User: The target is an RNA-binding protein from Bacteroidota, possibly just one domain of it: MKAGNKVSLAEAIDTFIQENKLKPHIDAMRVTRLWEELMGKTIVKHTTSIHFKAGKLYLNFDAPALKNEMYYSRDKIKSLINTEMGEDVVKEVLIF
The starting binder is a nanobody: QVQLVESGGGLVQAGGSLRLSCAASGSISRITEMGWYRQAPGKQRDFLAVIDTIGITFYADSVKGRFTISRDNAKNTAYLQMNSLKVEDTAVYYCAAQLRRDPDKIYWGQGTQVTVSS

In silico complex, binder last:
Amino acid sequence: MKAGNKVSLAEAIDTFIQENKLKPHIDAMRVTRLWEELMGKTIVKHTTSIHFKAGKLYLNFDAPALKNEMYYSRDKIKSLINTEMGEDVVKEVLIF
Amino acid sequence: QVQLVESGGGLVQAGGSLRLSCAASGSISRITEMGWYRQAPGKQRDFLAVIDTIGITFYADSVKGRFTISRDNAKNTAYLQMNSLKVEDTAVYYCAAQLRRDPDKIYWGQGTQVTVSS
Repeated sequence: MKAGNKVSLAEAIDTFIQENKLKPHIDAMRVTRLWEELMGKTIVKHTTSIHFKAGKLYLNFDAPALKNEMYYSRDKIKSLINTEMGEDVVKEVLIF
Repeated sequence: QVQLVESGGGLVQAGGSLRLSCAASGSISRITEMGWYRQAPGKQRDFLAVIDTIGITFYADSVKGRFTISRDNAKNTAYLQMNSLKVEDTAVYYCAAQLRRDPDKIYWGQGTQVTVSS
């Protein structure tokens, strides 16, 4: 346990930098985990790739019918994940 | 702790329709998906359809176009509308559900018999 009440200016700056460098990676991990938690095992099993970068969630599936269903549900997917994130981190959902 | 109860099975002539219901009760939290499976005598349990919390559906090829899954989240109930039934659809039909809090556990109903006569 560190002494918690006094953080040097250098430590505060470094913490801020680390948080800003890490946030995109943390967001990507959280978005990917939310996909797995919210969509259920069957949908996740048929998800062949999932990638989140720069506000874009990329999804691919092993069935054309599922791709079509997901394509028309893109706004629902975005809203579902952003609600659980508590902020609008997902700007666009892309089915490829 | 969670119970799934299927209903709506029975005897129907080929070409006919049935609607199955599956009501979840007990210590229910957020249900991530509900699905329907079937098992004919001497065969493995086959996937038919699944519906997730936002209404995305996925169907086995064998029933696509004839079966429709739907869900009432307020009632924790899933439905399977089965149209254009064939003798080969004869099976015990099982409801399945997954909860967000128990991601590795599938809850199963007891099953309901569907018999399609020619």
Where do they meet?

Expert: On a mostly helical target surface, where hydrophobic L38, M39, I43, L66, M70, I77 and L80 lie among charged residues such as E37, K41 and E84. Numbering runs sequentially along each chain, without an antibody scheme. Every structure and every change in binding here is computed, not measured. Replacements are always in the binder, and each mutant is compared with the parent, the best design so far.

User: T53 in CDR2 grazes target L38 and L80, and I106 in CDR3 has no steady contact. Would you call T53L+I106T a stronger or weaker binder?

Expert: Stronger, by prediction, so it becomes the parent. L53 packs against both target leucines, and T106 hydrogen-bonds to target K41, which loses its salt bridge to binder D104. Either new contact could explain the gain.

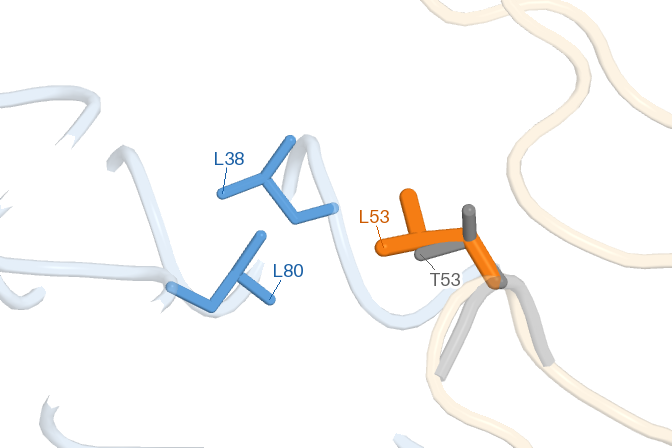
T53L beside target L38 and L80, with the old side chain gray, the new one orange and target residues blue. In every panel, a dashed line is a polar contact in that particular model; the text counts only contacts that most of the models share.

User: F58 in CDR2 rests on target H46, A63 and L66. Would one expect F58L to bind less well?

Expert: No, comparable binding is expected, and the parent stays. L58 keeps only H46, but binder T57 gains a hydrogen bond to target E69 and binder I54 reaches target M39, which may compensate.

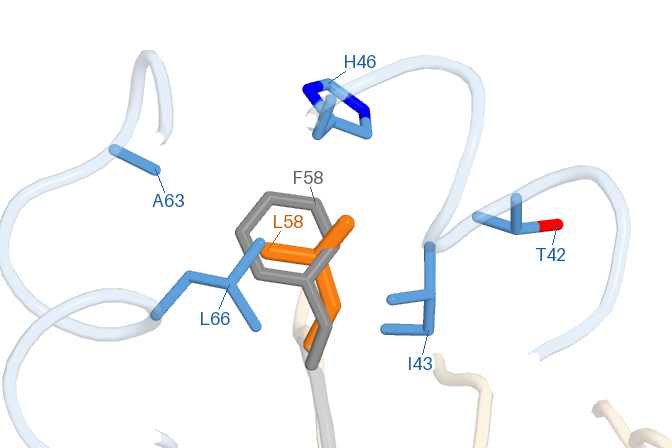
F58L with target T42, I43, H46, A63 and L66.

User: E33 in CDR1 lies against target G40 and T42, hydrogen-bonding to the T42 side chain and the K41 and T42 backbone. K105 brushes target K41. If I introduce E33D+K105L, does binding go down?

Expert: Yes, predicted binding drops sharply. The nanobody docks differently, with D33 against target L9 and L105 making no steady contact. Aspartate is probably too short for glutamate's hydrogen bonds, though K105L may contribute.

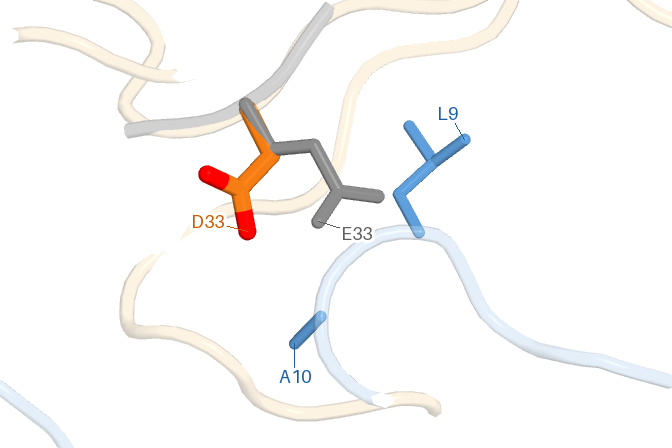
E33D near target L9 and A10, with the old binder laid onto the new pose.

User: I56 in CDR2 contacts target M70, S73 and I77. Is I56V stronger or weaker?

Expert: Neither; it is predicted to match the parent, which stays. V56 keeps only M70, so the reach of isoleucine's extra carbon seems dispensable.

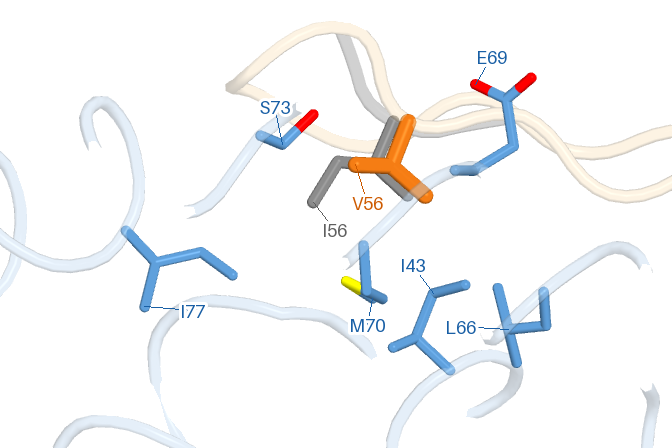
I56V among target I43, L66, E69, M70, S73 and I77.

User: R30 in CDR1 forms a salt bridge with target E84. R100 in CDR3 pairs with target E37 and E84 and leans on L38. Should R30A+R100G bind less well?

Expert: Yes, much weaker binding is expected. A30 has no steady contact, G100 hardly reaches E37, and binder I56, F58 and T106 lose contacts too. Removing both long side chains plausibly leaves this acidic edge unsupported.

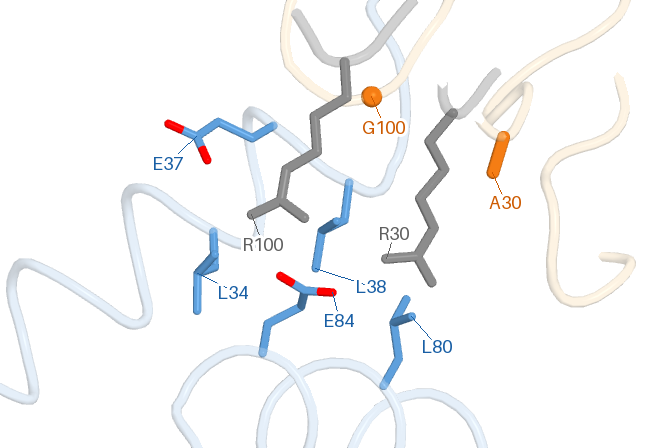
R30A+R100G with target L34, E37, L38, L80 and E84.

User: P103 only skims target K41. If I change it along with that same R100, as R100Q+P103L, does binding go down?

Expert: No, it holds steady in the prediction, and the parent is kept. Q100 lies against target E37 and L38, and L103 against E37. Packing can apparently stand in for the salt bridges of R100.

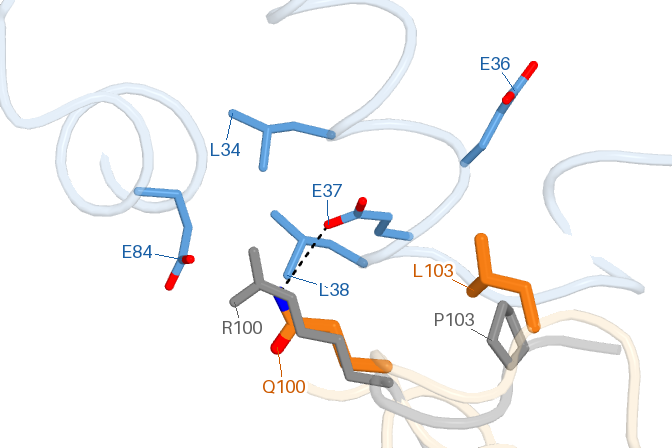
R100Q+P103L with target L34, E36, E37, L38 and E84.

User: T32 in CDR1 touches target L38. Q98 in CDR3 packs against target K41 and hydrogen-bonds to its backbone. Is T32V+Q98V stronger or weaker?

Expert: Stronger, as modelled, and this is the new parent. V32 still meets L38, and V98 meets K41 without the hydrogen bond. Nonpolar side chains probably suit the leucine and the lysine's hydrocarbon stem, although the two effects cannot be separated.

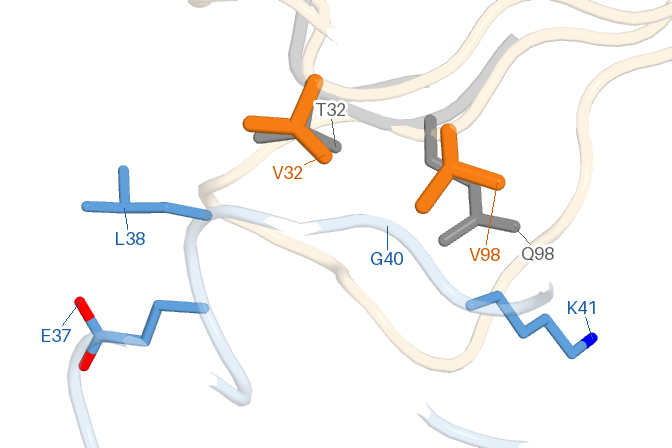
T32V+Q98V beside target E37, L38, G40 and K41.

User: With V32 now on target L38, would one expect V32Q to bind less well?

Expert: Yes, far weaker binding is predicted. Q32 leaves L38, contacts target G40 and hydrogen-bonds to the backbone of target E37. That bond seems a poor trade for a compact group against the leucine.

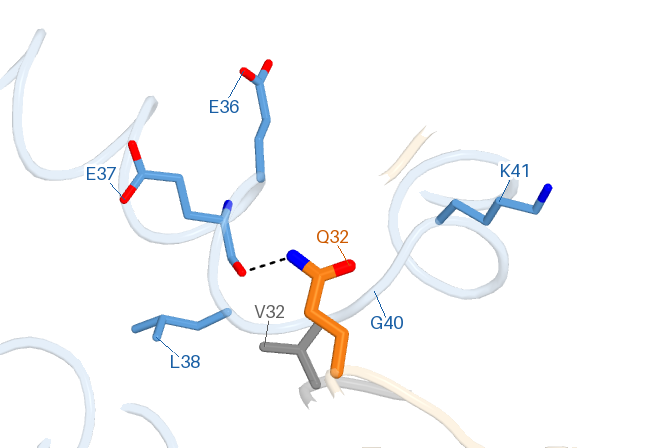
V32Q with target E36, E37, L38, G40 and K41.

User: V32 sits on target L38, and F58 on target H46, A63 and L66. Does binding go down with V32Y+F58W?

Expert: Yes, predicted binding falls steeply. No reliable pose emerges, so there are no new contacts to interpret. One or both larger rings may not fit.

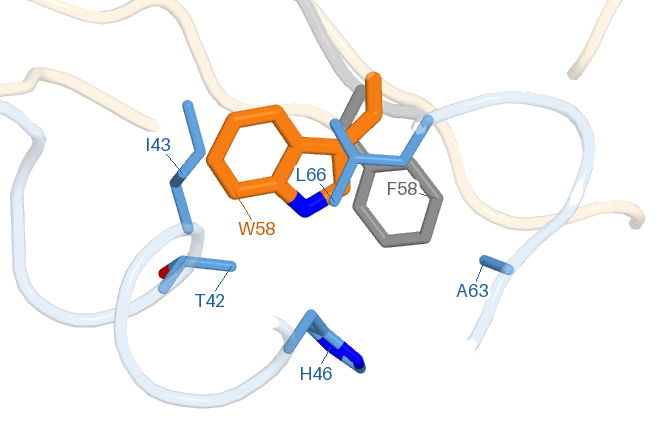
F58W near target T42, I43, H46, A63 and L66, with the mutant laid onto the earlier design's pose.

User: D52 in CDR2 lies against target M39 and I43. Combining its replacement with one at F58, is D52W+F58L stronger or weaker?

Expert: Much weaker, by prediction. W52 hydrogen-bonds to the target's M39 backbone and touches T42 and I43, while L58 only grazes target A65. Binder F47 and V50 lose target T42, and binder E33 loses target G40. Since F58L alone was tolerated, tryptophan's bulk is the likelier cause.

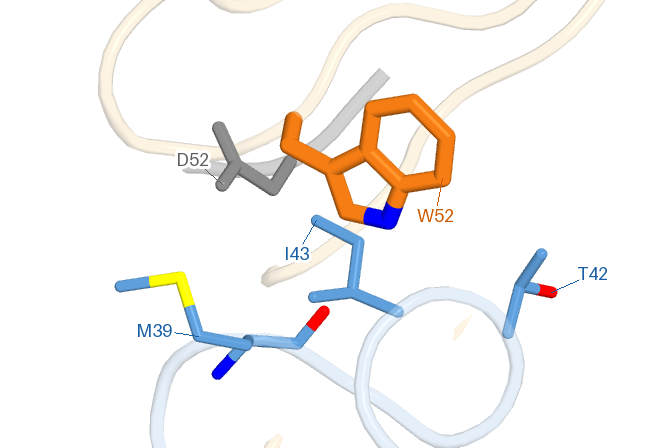
D52W with target M39, T42 and I43.

User: The backbone of D104 hydrogen-bonds to target K41, and V32 contacts target L38. Should V32L+D104P bind less well?

Expert: Yes, weaker binding is expected. L32 keeps L38 and adds target G40, while P104 scarcely touches K41. Leucine may crowd the spot, or proline may disturb the loop's hold on the lysine.

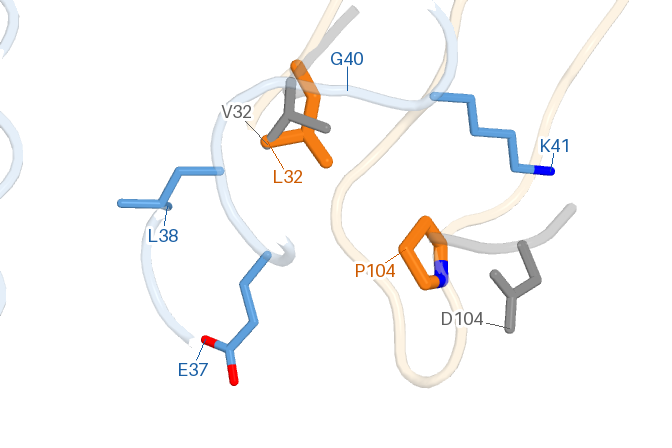
V32L+D104P beside target E37, L38, G40 and K41.

User: R30 pairs with target E84, near V32 on target L38. If I introduce R30Y+V32M, does binding go down?

Expert: Yes, by a large predicted margin. Y30 makes no steady contact, while M32 still reaches L38. The lost salt bridge could matter, but every mutant with a longer residue at 32 has fared worse, suggesting limited room.

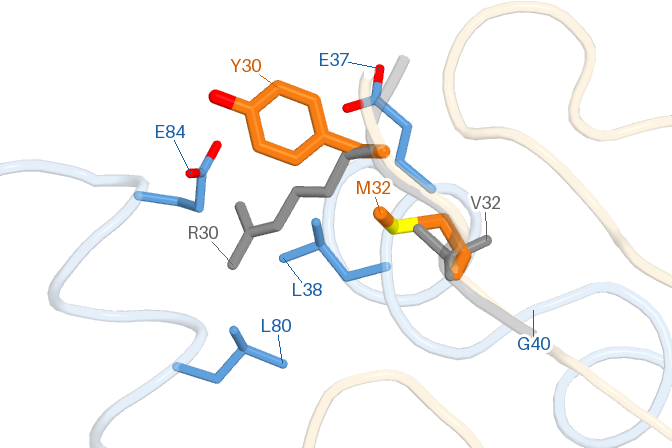
R30Y+V32M with target E37, L38, G40, L80 and E84.

User: T57 lightly touches target L66 and E69, and R100 engages target E37, L38 and E84. Is T57S+R100G stronger or weaker?

Expert: Weaker, as computed. S57 keeps the same light touch, whereas G100 merely brushes E37. That points to position 100, where glycine lacks the packing that arginine and glutamine offer.

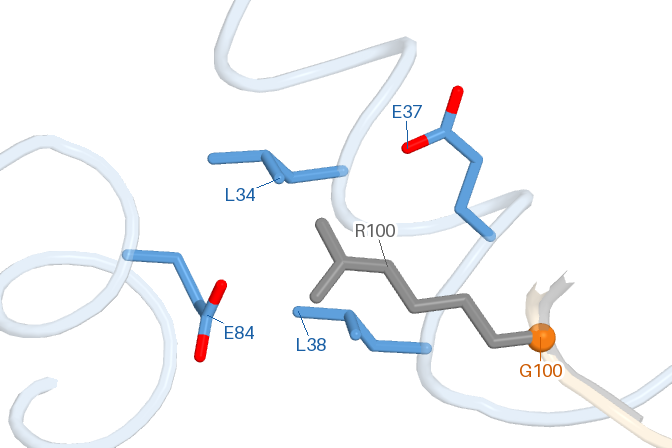
R100G with target L34, E37, L38 and E84.

User: L53 packs against target L38 and L80, and T106 hydrogen-bonds to target K41. Would L53F+T106S be expected to bind less well?

Expert: No, similar binding is expected, so the parent stays. S106 keeps the hydrogen bond, as its hydroxyl allows. F53 has no steady contact and binder D104 loses its bond to K41; the contacts don't explain why this costs so little.

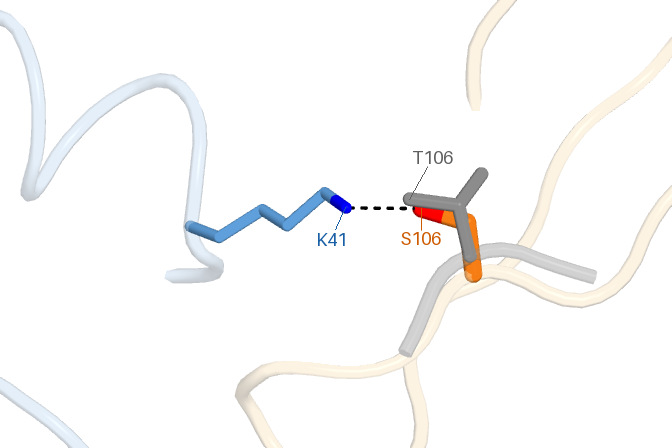
T106S beside target K41.

User: I54 in CDR2 nestles against target K76, I77 and L80, while P103 skims target E36 and K41. Does binding go down with I54P+P103Q?

Expert: Yes, it drops heavily in the prediction. P54 touches target M39 and L80 but loses K76 and I77. Q103 hydrogen-bonds to the target's E37 backbone, and binder D104 lets go of K41. Proline probably covers the hydrophobic patch poorly and may distort CDR2.

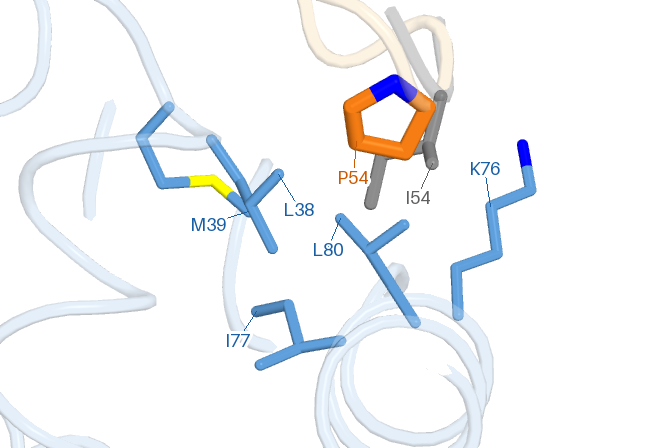
I54P with target L38, M39, K76, I77 and L80.

User: Starting from those same contacts, is I54V+P103V stronger or weaker?

Expert: Weaker, by prediction. V54 keeps target K76 and L80 and adds a backbone hydrogen bond to K76, while V103 touches target E37. Both replacements at 54 lose target I77, suggesting isoleucine's reach matters, though both came with a change at 103.

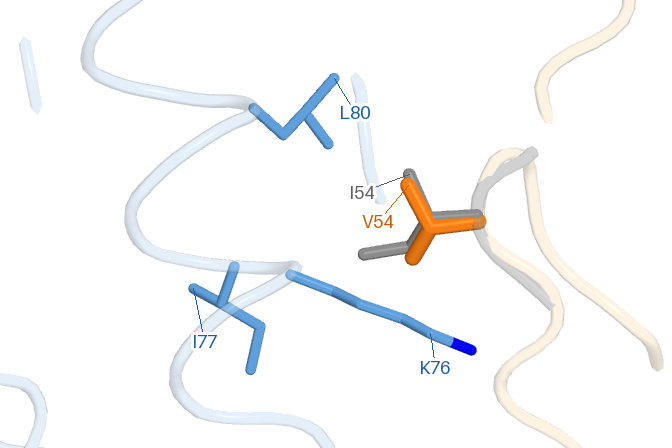
I54V with target K76, I77 and L80.

User: D52 rests on target M39 and I43. Would one expect D52N to bind less well?

Expert: No, better binding is expected, and it becomes the parent. N52 keeps both contacts and hydrogen-bonds to the M39 backbone. The amide likely helps by offering a donor and removing a charge from hydrophobic surroundings, without adding tryptophan's bulk.

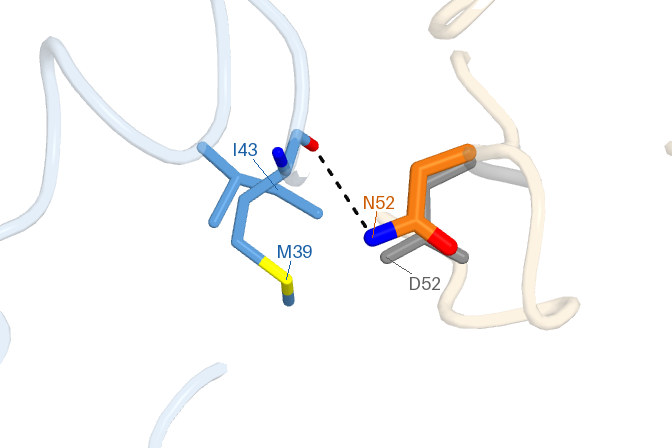
D52N beside target M39 and I43.

User: S29 has no steady contact, and R30 pairs with target E84. If I introduce S29Y+R30P, does binding go down?

Expert: No, predicted binding holds, and the parent is unchanged. Neither new residue makes a steady contact; binder R100 gains packing on target E37, and binder L53 loses target L80. The R30 salt bridge thus looks dispensable here, which casts more suspicion on V32M in R30Y+V32M.

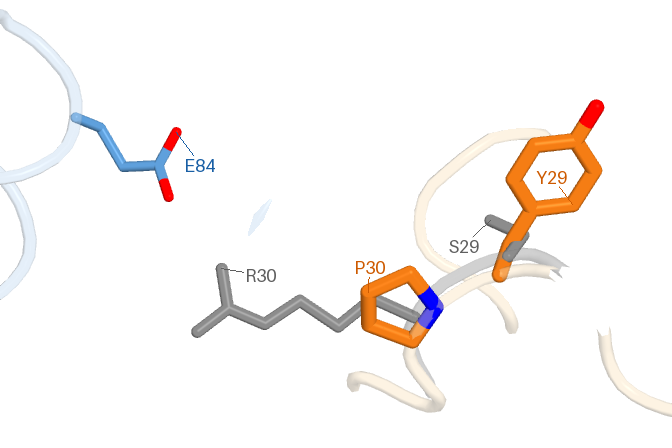
S29Y+R30P with target E84.

User: N52 touches target M39 and I43 and bonds to the M39 backbone, while T57 grazes target L66 and E69. Is N52E+T57V stronger or weaker?

Expert: Far weaker, as modelled. E52 keeps only I43, V57 has no steady contact, and binder E33 loses part of its grip on target G40 and T42. A longer, charged residue at 52 probably unsettles this region, though T57V may share the blame.

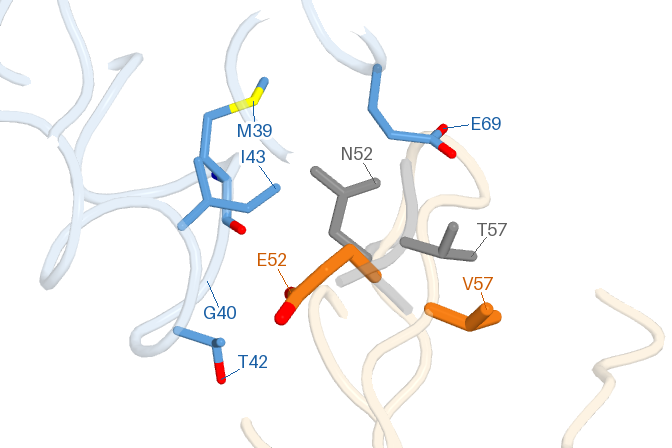
N52E+T57V with target M39, G40, T42, I43 and E69.

User: Which design comes out best overall?

Expert: The one carrying T32V+D52N+T53L+Q98V+I106T, predicted to bind far better than the start, with a confidently modelled interface: QVQLVESGGGLVQAGGSLRLSCAASGSISRIVEMGWYRQAPGKQRDFLAVINLIGITFYADSVKGRFTISRDNAKNTAYLQMNSLKVEDTAVYYCAAVLRRDPDKTYWGQGTQVTVSS

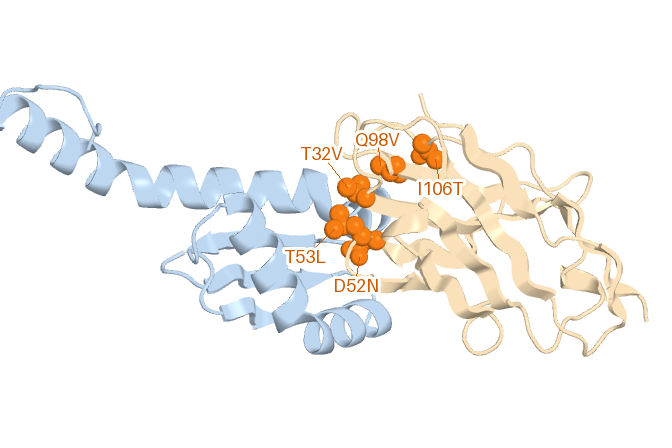
The final complex, with the target pale blue, the binder pale orange and side chains that differ from the start as orange spheres.

User: What does this target want from a binder?

Expert: The predictions favor a close fit around target L38 through I43: compact valine at binder 32 against L38, glutamate at 33 bonding to K41 and T42, and small, neutral asparagine at 52 bonding to the M39 backbone. They also favor isoleucine at 54 reaching target I77, and a side chain at 100 long enough to cover target E37 and L38, not necessarily charged.

Leucine at 53, and valine at 98 and a hydroxyl at 106 beside target K41, belong to the favored design, though none was tested alone. Binder 30, 56 and 58 tolerate some lost contacts.

The predictions argue against longer residues at 32, bulk or negative charge at 52, shortening 33 or 54, and glycine at 100, with the caution that most of this evidence comes from paired replacements.